Biochemist: The target is a DUF7848 domain-containing protein, possibly just one domain of it, and the binder is an antibody Fv.

Target sequence: MSPRAVVRYVAHTVRHAPEGGITYEVFCSAYRCGAESGPQDAQEAAQDWALRHTGRTGHDLFRRVFTDHARVTRTDGPSHDPGRVGPGGGGRP

Starting antibody: VH: EVQLVESGGGLVQPGGSLRLSCAASGFDLDDSVIHWVRQAPGKGLEWVARINPDNGYARYADSVKGRFTISADTSKNTAYLQMNSLRAEDTAVYYCARQPFGSPYSTDNREYWGQGTLVTVSS VL: DIQMTQSPSSLSASVGDRVTITCRASQDLSLLLNGELAWYQQKPGKAPKLLIYWADILESGVPSRFSGSGSGTDFTLTISSLQPEDFATYYCQQRSPRLSTFGQGTKVEIK

Structure prediction before any mutation:
């Protein structure tokens, strides 16, 4: 008769995955306008689009969307991944 | 005075290609979002694609992604729908429609639709 | 993906009747990026005509007998006193920058 297994929780970290980058988008919130910047690789590009849109339309409220990836890494001992750099965030653009 | 006129519809064989045009008058194309919406004979409305002509960014329905390309030429005040790899289920009347930004500098901020152009995909 | 389900699929009514058409979204539209609800009228052989946008805002030039209401997943188009020119098919549409979906339509016929 097999002994009952012991269950324990394994520690993990959640960090930004820099290989996915960050996507920046803005959407005009004016009723029925429907205008958008589209996905941009730089925050300034999305902001510049919004400023031009405001100049053209007078619309001044925008929803901003930032999209990145996260990585979950198991951390239950250095011997499992001895070459891994310690916990830390990726650079930001 | 605001008008949209679709053209370029017709009969095409499965696997063929067709380019639709949507000529705008009475407003500047880049003050609006431009849509294509289709309606199969006896059926309801199906959204196909949209474009922001001011920056060229486009979005597509899943049913046409990879086969259709929406574009705009603001110098000609015209939007286009390039349809490739056509299938029988693409048979429909195709409408273009204006979703205006709603600028206080515009004299007409109403949504307008063209009268449609028929695309028939048949052997 | 968002599905829009209209009810009823068709109805018969007399001139002067109050007509109500409902539209149900498969997801709460307030959770969509700039999600909104529009209503259209389409007569045979004609392009659709916008009646209502943002659930309850009447498009310019549309008669005041048309009104919209609702939020979240449940929306209603009301015609307060049906006129002969109102016999048509009505569509709801979920609109957001990322995706748009029409309901299947409701045909309004004269009794």
């Amino acid at each position: 008769m097999s002994p009952r297994a012991v269950v324990r929780y394994v520690a993990h970290t959640v960090r930004h995955a820099p290989e996915g980058g960050i996507t920046y988008e803005v959407f005009c919130s004016a009723y029925r306008c429907g205008a958008e910047s589209g996905p941009q690789d730089a925050q300034e590009a999305a902001q510049d689009w919004a400023l031009r849109h405001t100049g053209r339309t007078g619309h001044d409220l925008f929803r901003r969307v930032f999209t990145d990836h996260a990585r979950v890494t198991r951390t239950d001992g250095p011997s499992h991944d001895p070459g891994r750099v310690g916990p830390g965030g990726g650079g930001r653009p | 005075e605001v008008q949209l006129v679709e053209s370029g519809g017709g009969l095409v064989q499965p696997g063929g290609s067709l380019r639709l045009s949507c000529a705008a008058s009475g407003f500047d194309l880049d003050d609006s979002v431009i849509h294509w919406v289709r309606q199969a004979p006896g059926k309801g409305l199906e959204w196909v694609a949209r474009i922001n002509p001011d920056n060229g960014y486009a979005r597509y329905a899943d049913s046409v992604k990879g086969r259709f390309t929406i574009s705009a030429d603001t110098s000609k005040n015209t939007a286009y729908l390039q349809m490739n790899s056509l299938r029988a289920e693409d048979t429909a009347v195709y409408y273009c429609a204006r979703q205006p930004f709603g600028s206080p500098y515009s004299t007409d901020n109403r949504e307008y639709w063209g009268q449609g152009t028929l695309v028939t995909v048949s052997s | 993906d968002i599905q829009m389900t209209q009810s009823p699929s068709s109805l018969s009514a007399s001139v002067g009747d109050r007509v109500t058409i409902t539209c149900r979204a498969s997801q709460d539209l307030s959770l969509l990026l700039n999600g909104e609800l529009a209503w259209y009228q389409q007569k045979p052989g004609k392009a659709p005509k916008l009646l209502i946008y943002w659930a309850d805002i009447l498009e310019s030039g549309v008669p005041s007998r048309f009104s919209g209401s609702g939020s979240g997943t449940d929306f209603t188009l009301t015609i307060s006193s049906l006129q002969p020119e109102d016999f048509a098919t009505y569509y709801c549409q979920q609109r957001s920058p990322r995706l748009s979906t029409f309901g299947q339509g409701t045909k309004v016929e004269i009794k």

What does the site look like?

Structural biologist: It includes target strand residues E25, F27 and R63, a loop running through Y31, R32 and E36, and helical residues W49, H53, R56 and T57. Numbering is sequential along each chain, without an antibody scheme. All structures and binding effects here are computed, and would need experiments to confirm them.

Biochemist: Each variant is compared with the template, the best design so far. What does heavy-chain R59->E do?

Structural biologist: It is predicted to weaken binding. This CDR-H2 arginine forms salt bridges with target E25 and E36. Glutamate cannot pair with those acids, which probably explains the loss, although the variant has no reliable modelled pose.

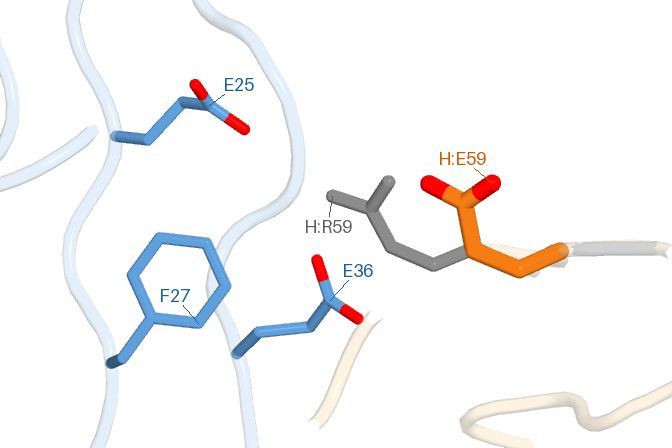
Heavy-chain R59->E overlaid on the template's pose near target E25, F27 and E36, with the old side chain gray, the new one orange and target residues blue. Only one of the repeated predictions is pictured each time, with dashes for its possible hydrogen bonds; the text counts only contacts that most of the models share.

Biochemist: What about heavy-chain P100->V, in CDR-H3?

Structural biologist: The calculation disfavors it. The proline only grazes target R32 and C33, and the variant's placement is uncertain, so contacts explain little. Proline's restricted backbone may help shape the loop.

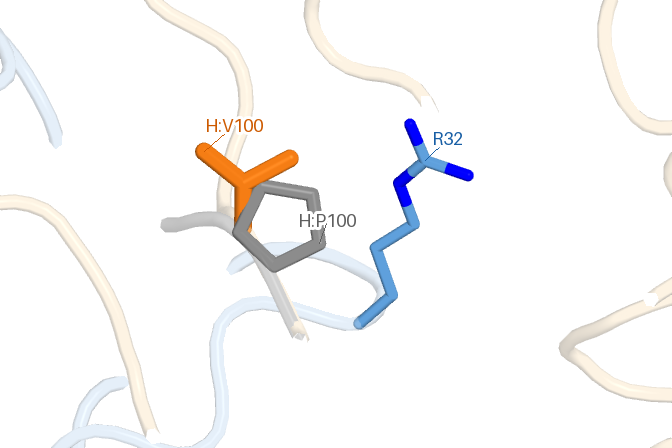
Heavy-chain P100->V overlaid on the template's pose beside target R32.

Biochemist: And heavy-chain R59->G?

Structural biologist: That is a far poorer predicted binder, with no dependable pose. Like glutamate, glycine gives up the charge that pairs with target E25 and E36. It also removes the side chain lying against E36 and may loosen the backbone, possibly explaining the larger penalty.

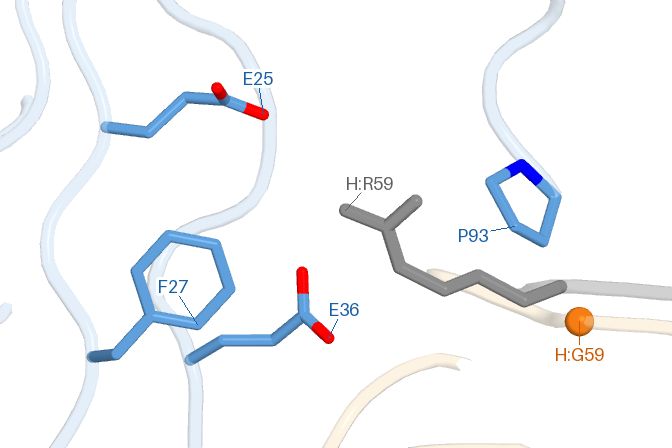
Heavy-chain R59->G with target E25, F27 and E36.

Biochemist: How does light-chain Y53->N fare?

Structural biologist: It is predicted to impair binding severely. This framework tyrosine rests against target R32, and aromatic rings suit arginine's flat charged group. The variant cannot be placed confidently, but asparagine presumably offers too little surface.

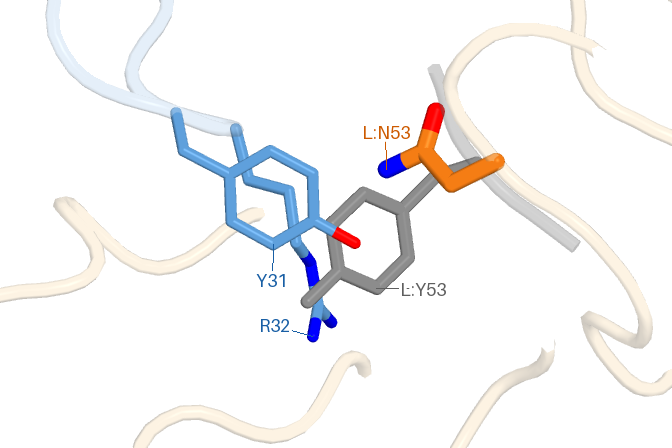
Light-chain Y53->N with target Y31 and R32.

Biochemist: What happens with heavy-chain N52->Y?

Structural biologist: It is computed to be unfavorable. The CDR-H2 asparagine hydrogen-bonds to the backbone of target E36. A bulky ring may not fit so near the target's main chain, though no trustworthy pose is available to show it.

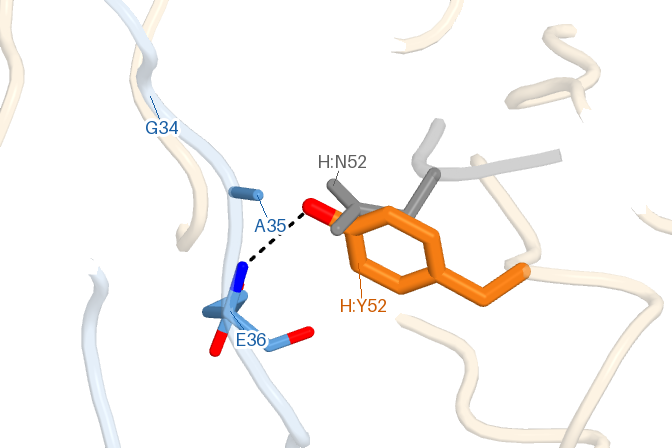
Heavy-chain N52->Y with target G34, A35 and E36.

Biochemist: Suppose heavy-chain R50->V comes with light-chain L33->Y?

Structural biologist: The pair is strongly disfavored by the calculation. Heavy-chain R50 makes a salt bridge with target E36 and a hydrogen bond to the G34 backbone, neither possible for a valine side chain. Light-chain L33, in CDR-L1, nestles against target F27, R63 and V65, where tyrosine may be too large. The new pose is unresolved, and neither mutation can be blamed alone.

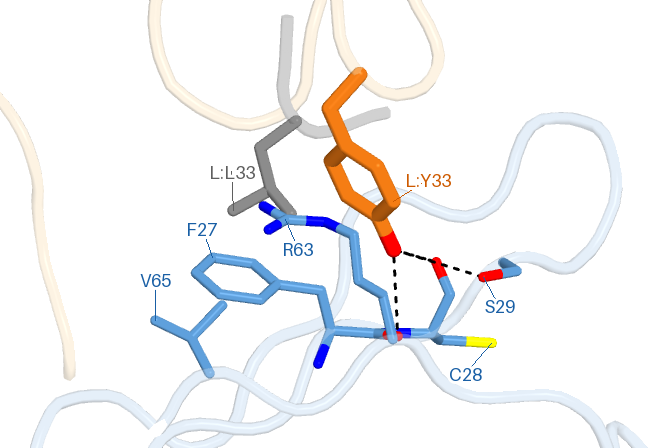
Light-chain L33->Y with target F27, C28, S29, R63 and V65.

Biochemist: What does heavy-chain N109->R give?

Structural biologist: A poorer predicted binder, without a settled pose. This CDR-H3 residue hydrogen-bonds to target R32 through its own backbone. Arginine could keep that bond in principle, but might bring unwelcome bulk and positive charge near the target's arginine.

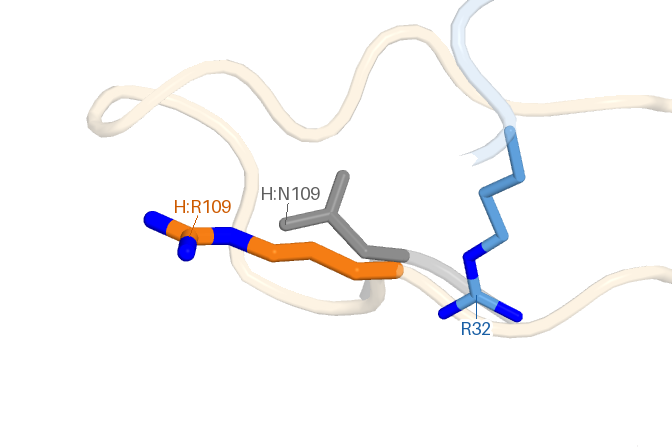
Heavy-chain N109->R with target R32.

Biochemist: And heavy-chain D30->L together with heavy-chain F101->V?

Structural biologist: Together they are predicted to weaken binding. The CDR-H1 aspartate forms a salt bridge with target R56, while the CDR-H3 phenylalanine lies against target C33, A35, H53 and T57. Losing either the charge or the ring could matter, but the effects are not separated and the new geometry is uncertain.

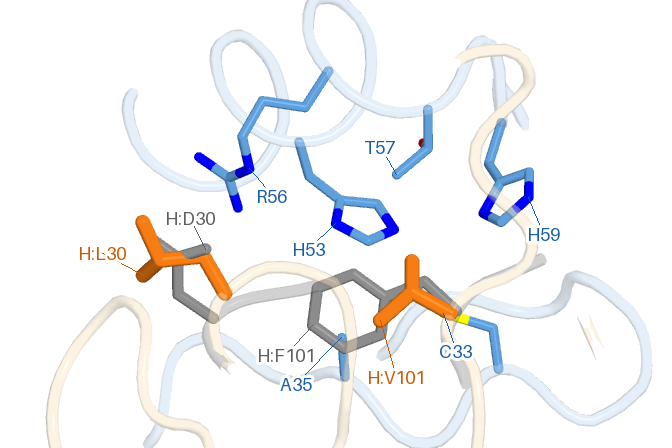
Heavy-chain D30->L and F101->V with target C33, A35, H53, R56 and T57.

Biochemist: How about heavy-chain S103->W?

Structural biologist: It is computed to be highly unfavorable. This CDR-H3 serine hydrogen-bonds to the backbone of target R56 and touches T57. Tryptophan may be too big for such a close approach to the helix, though its position cannot be modelled reliably.

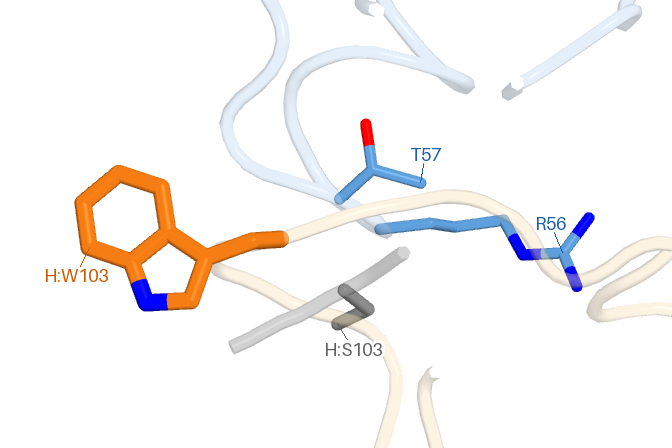
Heavy-chain S103->W overlaid on the template's pose near target R56 and T57.

Biochemist: What is the result for light-chain L33->N?

Structural biologist: Binding is predicted to weaken greatly, and no convincing pose emerges. Asparagine is close to leucine in size but polar, which suggests that the patch formed by target F27, R63 and V65 prefers a nonpolar partner.

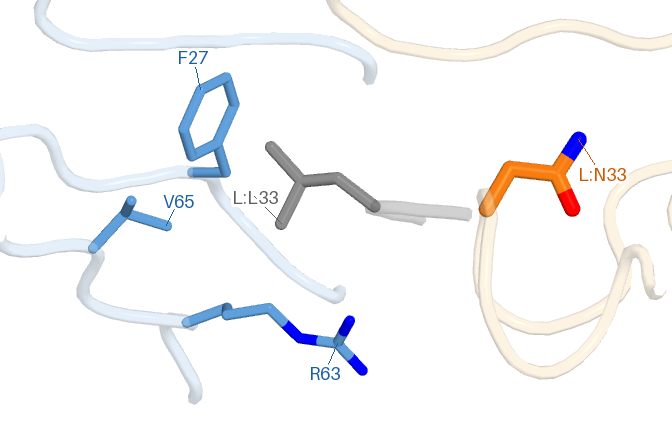
Light-chain L33->N overlaid on the template's pose near target F27, R63 and V65.

Biochemist: What about heavy-chain L29->I with heavy-chain N52->Q?

Structural biologist: This variant is a far better predicted binder and becomes the template. Neither leucine nor isoleucine at heavy-chain 29 touches the target consistently. Glutamine keeps the hydrogen bond to the target E36 backbone and adds packing against A35 and E36. Elsewhere, heavy-chain V33 leaves target G34, heavy-chain F101 loses its backbone bond to target H59, and light-chain L33 leaves target V65. Glutamine's longer, flexible reach plausibly helps, but the isoleucine could contribute indirectly.

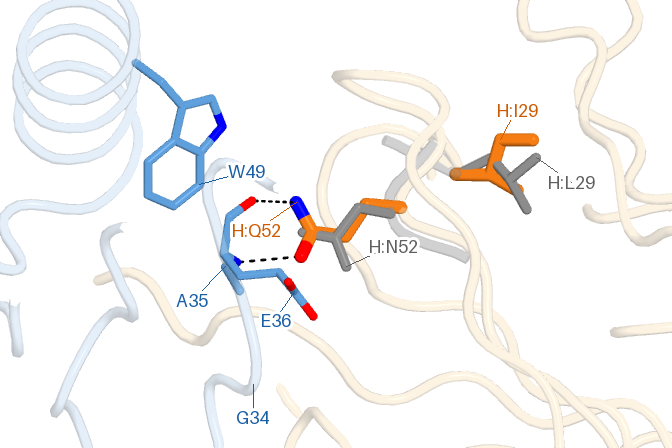
Heavy-chain L29->I and N52->Q with target G34, A35, E36 and W49.

Biochemist: On that template, what does light-chain L33->I do?

Structural biologist: It is predicted to improve binding and is carried forward. Both side chains contact target F27 and R63, so the contacts do not explain the gain. Isoleucine keeps the nonpolar character, and its different branching may fit more snugly.

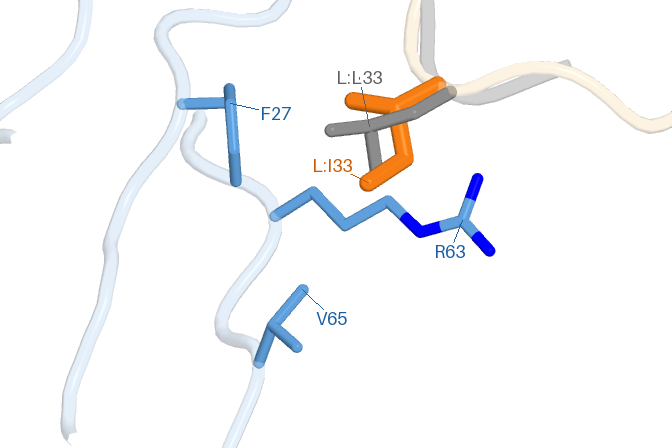
Light-chain L33->I with target F27, R63 and V65.

Biochemist: And heavy-chain G102->R, in CDR-H3?

Structural biologist: The calculation strongly disfavors it. The backbone hydrogen bond to target H59 survives, but the new arginine presses against target R32, bringing like charges together. Target R32 also swaps its salt bridge from light-chain E59 to heavy-chain E111, and heavy-chain N55 loses contact with target W49. Repulsion and crowding are likely causes.

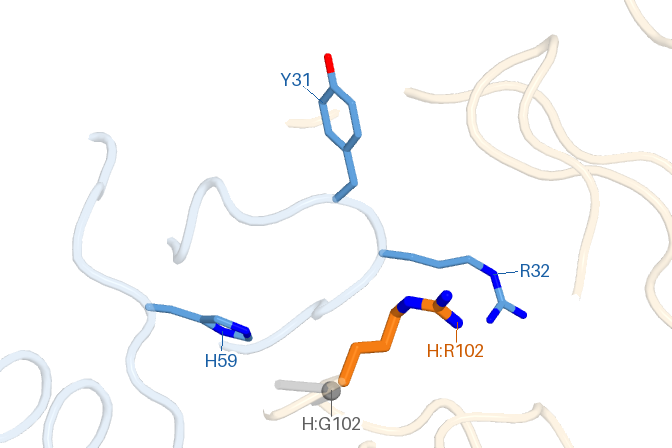
Heavy-chain G102->R with target Y31, R32 and H59.

Biochemist: How does heavy-chain N55->L come out?

Structural biologist: It is predicted to impair binding sharply. In the template, this CDR-H2 asparagine hydrogen-bonds to the target E36 backbone and leans on W49. Leucine touches target S37 instead, and neighboring heavy-chain D54 loses its hydrogen bond to target W49. Nonpolar contact seems a poor substitute for this polar network.

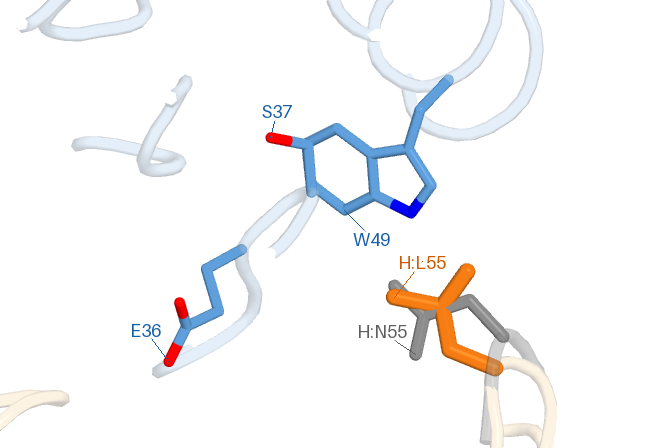
Heavy-chain N55->L with target E36, S37 and W49.

Biochemist: What if heavy-chain D30->W is combined with heavy-chain G102->H?

Structural biologist: That is computed to be very unfavorable. Tryptophan keeps the backbone bond to target R56 and lies against it, but forfeits the salt bridge, which heavy-chain D31 takes up. Histidine retains the backbone bond to target H59, touches target R32 and hydrogen-bonds to its backbone. Added contacts thus need not help. The cost could come from losing the aspartate, the glycine or both.

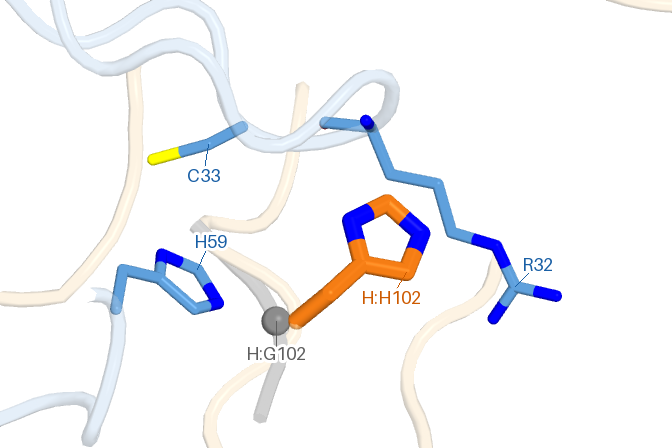
Heavy-chain G102->H with target R32, C33 and H59.

Biochemist: And heavy-chain Q52->N with heavy-chain F101->Y?

Structural biologist: The result is a much poorer predicted binder. Asparagine still bonds to the target E36 backbone but loses glutamine's packing on A35 and E36. Tyrosine preserves the phenylalanine's packing and gains a backbone bond to target H59, while heavy-chain D54 loses its bond to target W49. This fits a preference for glutamine, although tyrosine's hydroxyl might carry its own cost.

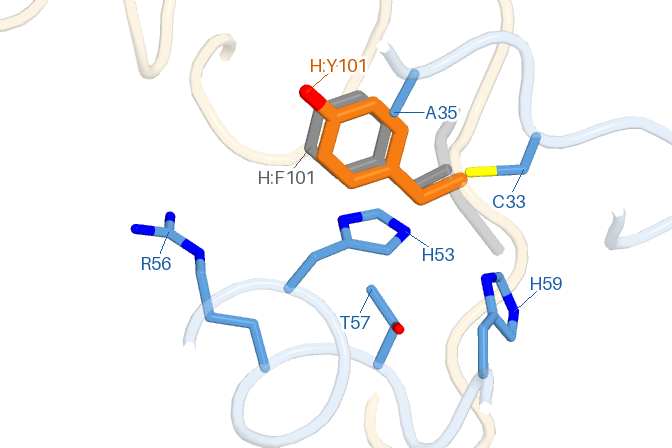
Heavy-chain F101->Y with target C33, A35, H53, T57 and H59.

Biochemist: What happens with light-chain R95->N?

Structural biologist: It is predicted to strengthen binding, and the template takes it on. The CDR-L3 arginine sits near the like charge of target R32, whereas neutral asparagine hardly reaches that residue. Target R32 trades its salt bridge with light-chain E59 for one with heavy-chain E111 and gains contact with light-chain E36. Heavy-chain V33 also returns to target G34. Relieving repulsion probably lets the target's arginine settle among the antibody's acids.

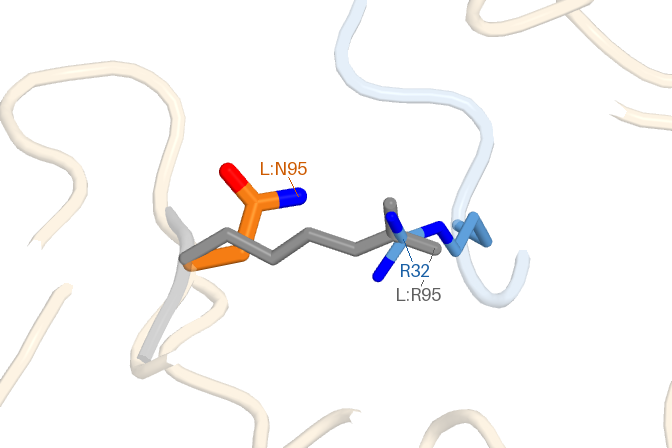
Light-chain R95->N with target R32.

Biochemist: What does heavy-chain F101->G do?

Structural biologist: It is heavily disfavored by the calculation. Glycine makes a backbone bond to target H59 but abandons the ring's packing against C33, A35, H53 and T57. New contacts from heavy-chain D54 to target R56 and heavy-chain P104 to target T57 apparently cannot compensate, and light-chain L50 loses touch with target R32.

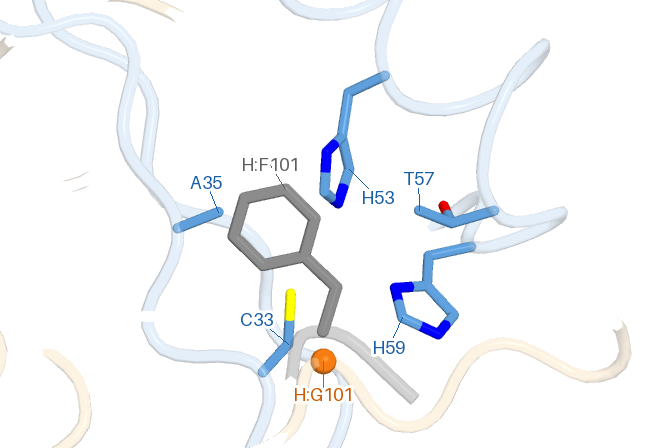
Heavy-chain F101->G with target C33, A35, H53, T57 and H59.

Biochemist: Which design is best overall?

Structural biologist: The one carrying heavy-chain L29->I and N52->Q with light-chain L33->I and R95->N. It is a far better predicted binder than the start, and its interface is modelled with confidence.

Its sequence is: VH: EVQLVESGGGLVQPGGSLRLSCAASGFDIDDSVIHWVRQAPGKGLEWVARIQPDNGYARYADSVKGRFTISADTSKNTAYLQMNSLRAEDTAVYYCARQPFGSPYSTDNREYWGQGTLVTVSS VL: DIQMTQSPSSLSASVGDRVTITCRASQDLSLLINGELAWYQQKPGKAPKLLIYWADILESGVPSRFSGSGSGTDFTLTISSLQPEDFATYYCQQNSPRLSTFGQGTKVEIK

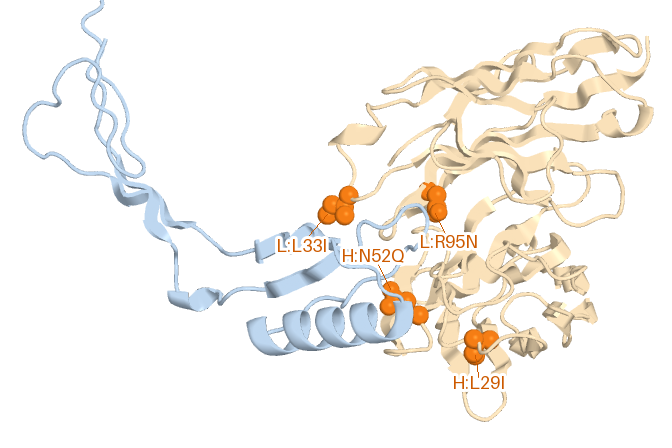
The whole final complex, with the target pale blue, the antibody pale orange and side chains that differ from the start as orange spheres.

Biochemist: So what does this target want from a binder?

Structural biologist: The predictions favor complementary charges: heavy-chain R50 and R59 and light-chain R98 facing the target's E25 and E36 patch, and heavy-chain D30 and D54 facing target R56. Around target R32 they favor acids at heavy-chain 111 and light-chain 36, tyrosine at light-chain 53 and a neutral residue at light-chain 95.

For packing, they favor phenylalanine at heavy-chain 101, between the target's loop and helix, and isoleucine at light-chain 33, against target F27. The target E36 backbone appears best served by amides, with heavy-chain N55 and Q52, the latter favored in company with heavy-chain I29.

The calculations argue against positive charge near target R32, stripping the charge from heavy-chain R59, replacing those amides with aromatic or greasy side chains, and putting a polar residue at light-chain 33. In the heavy-chain CDR-H3 loop, they favor keeping P100 and leaving G102 and S103 small.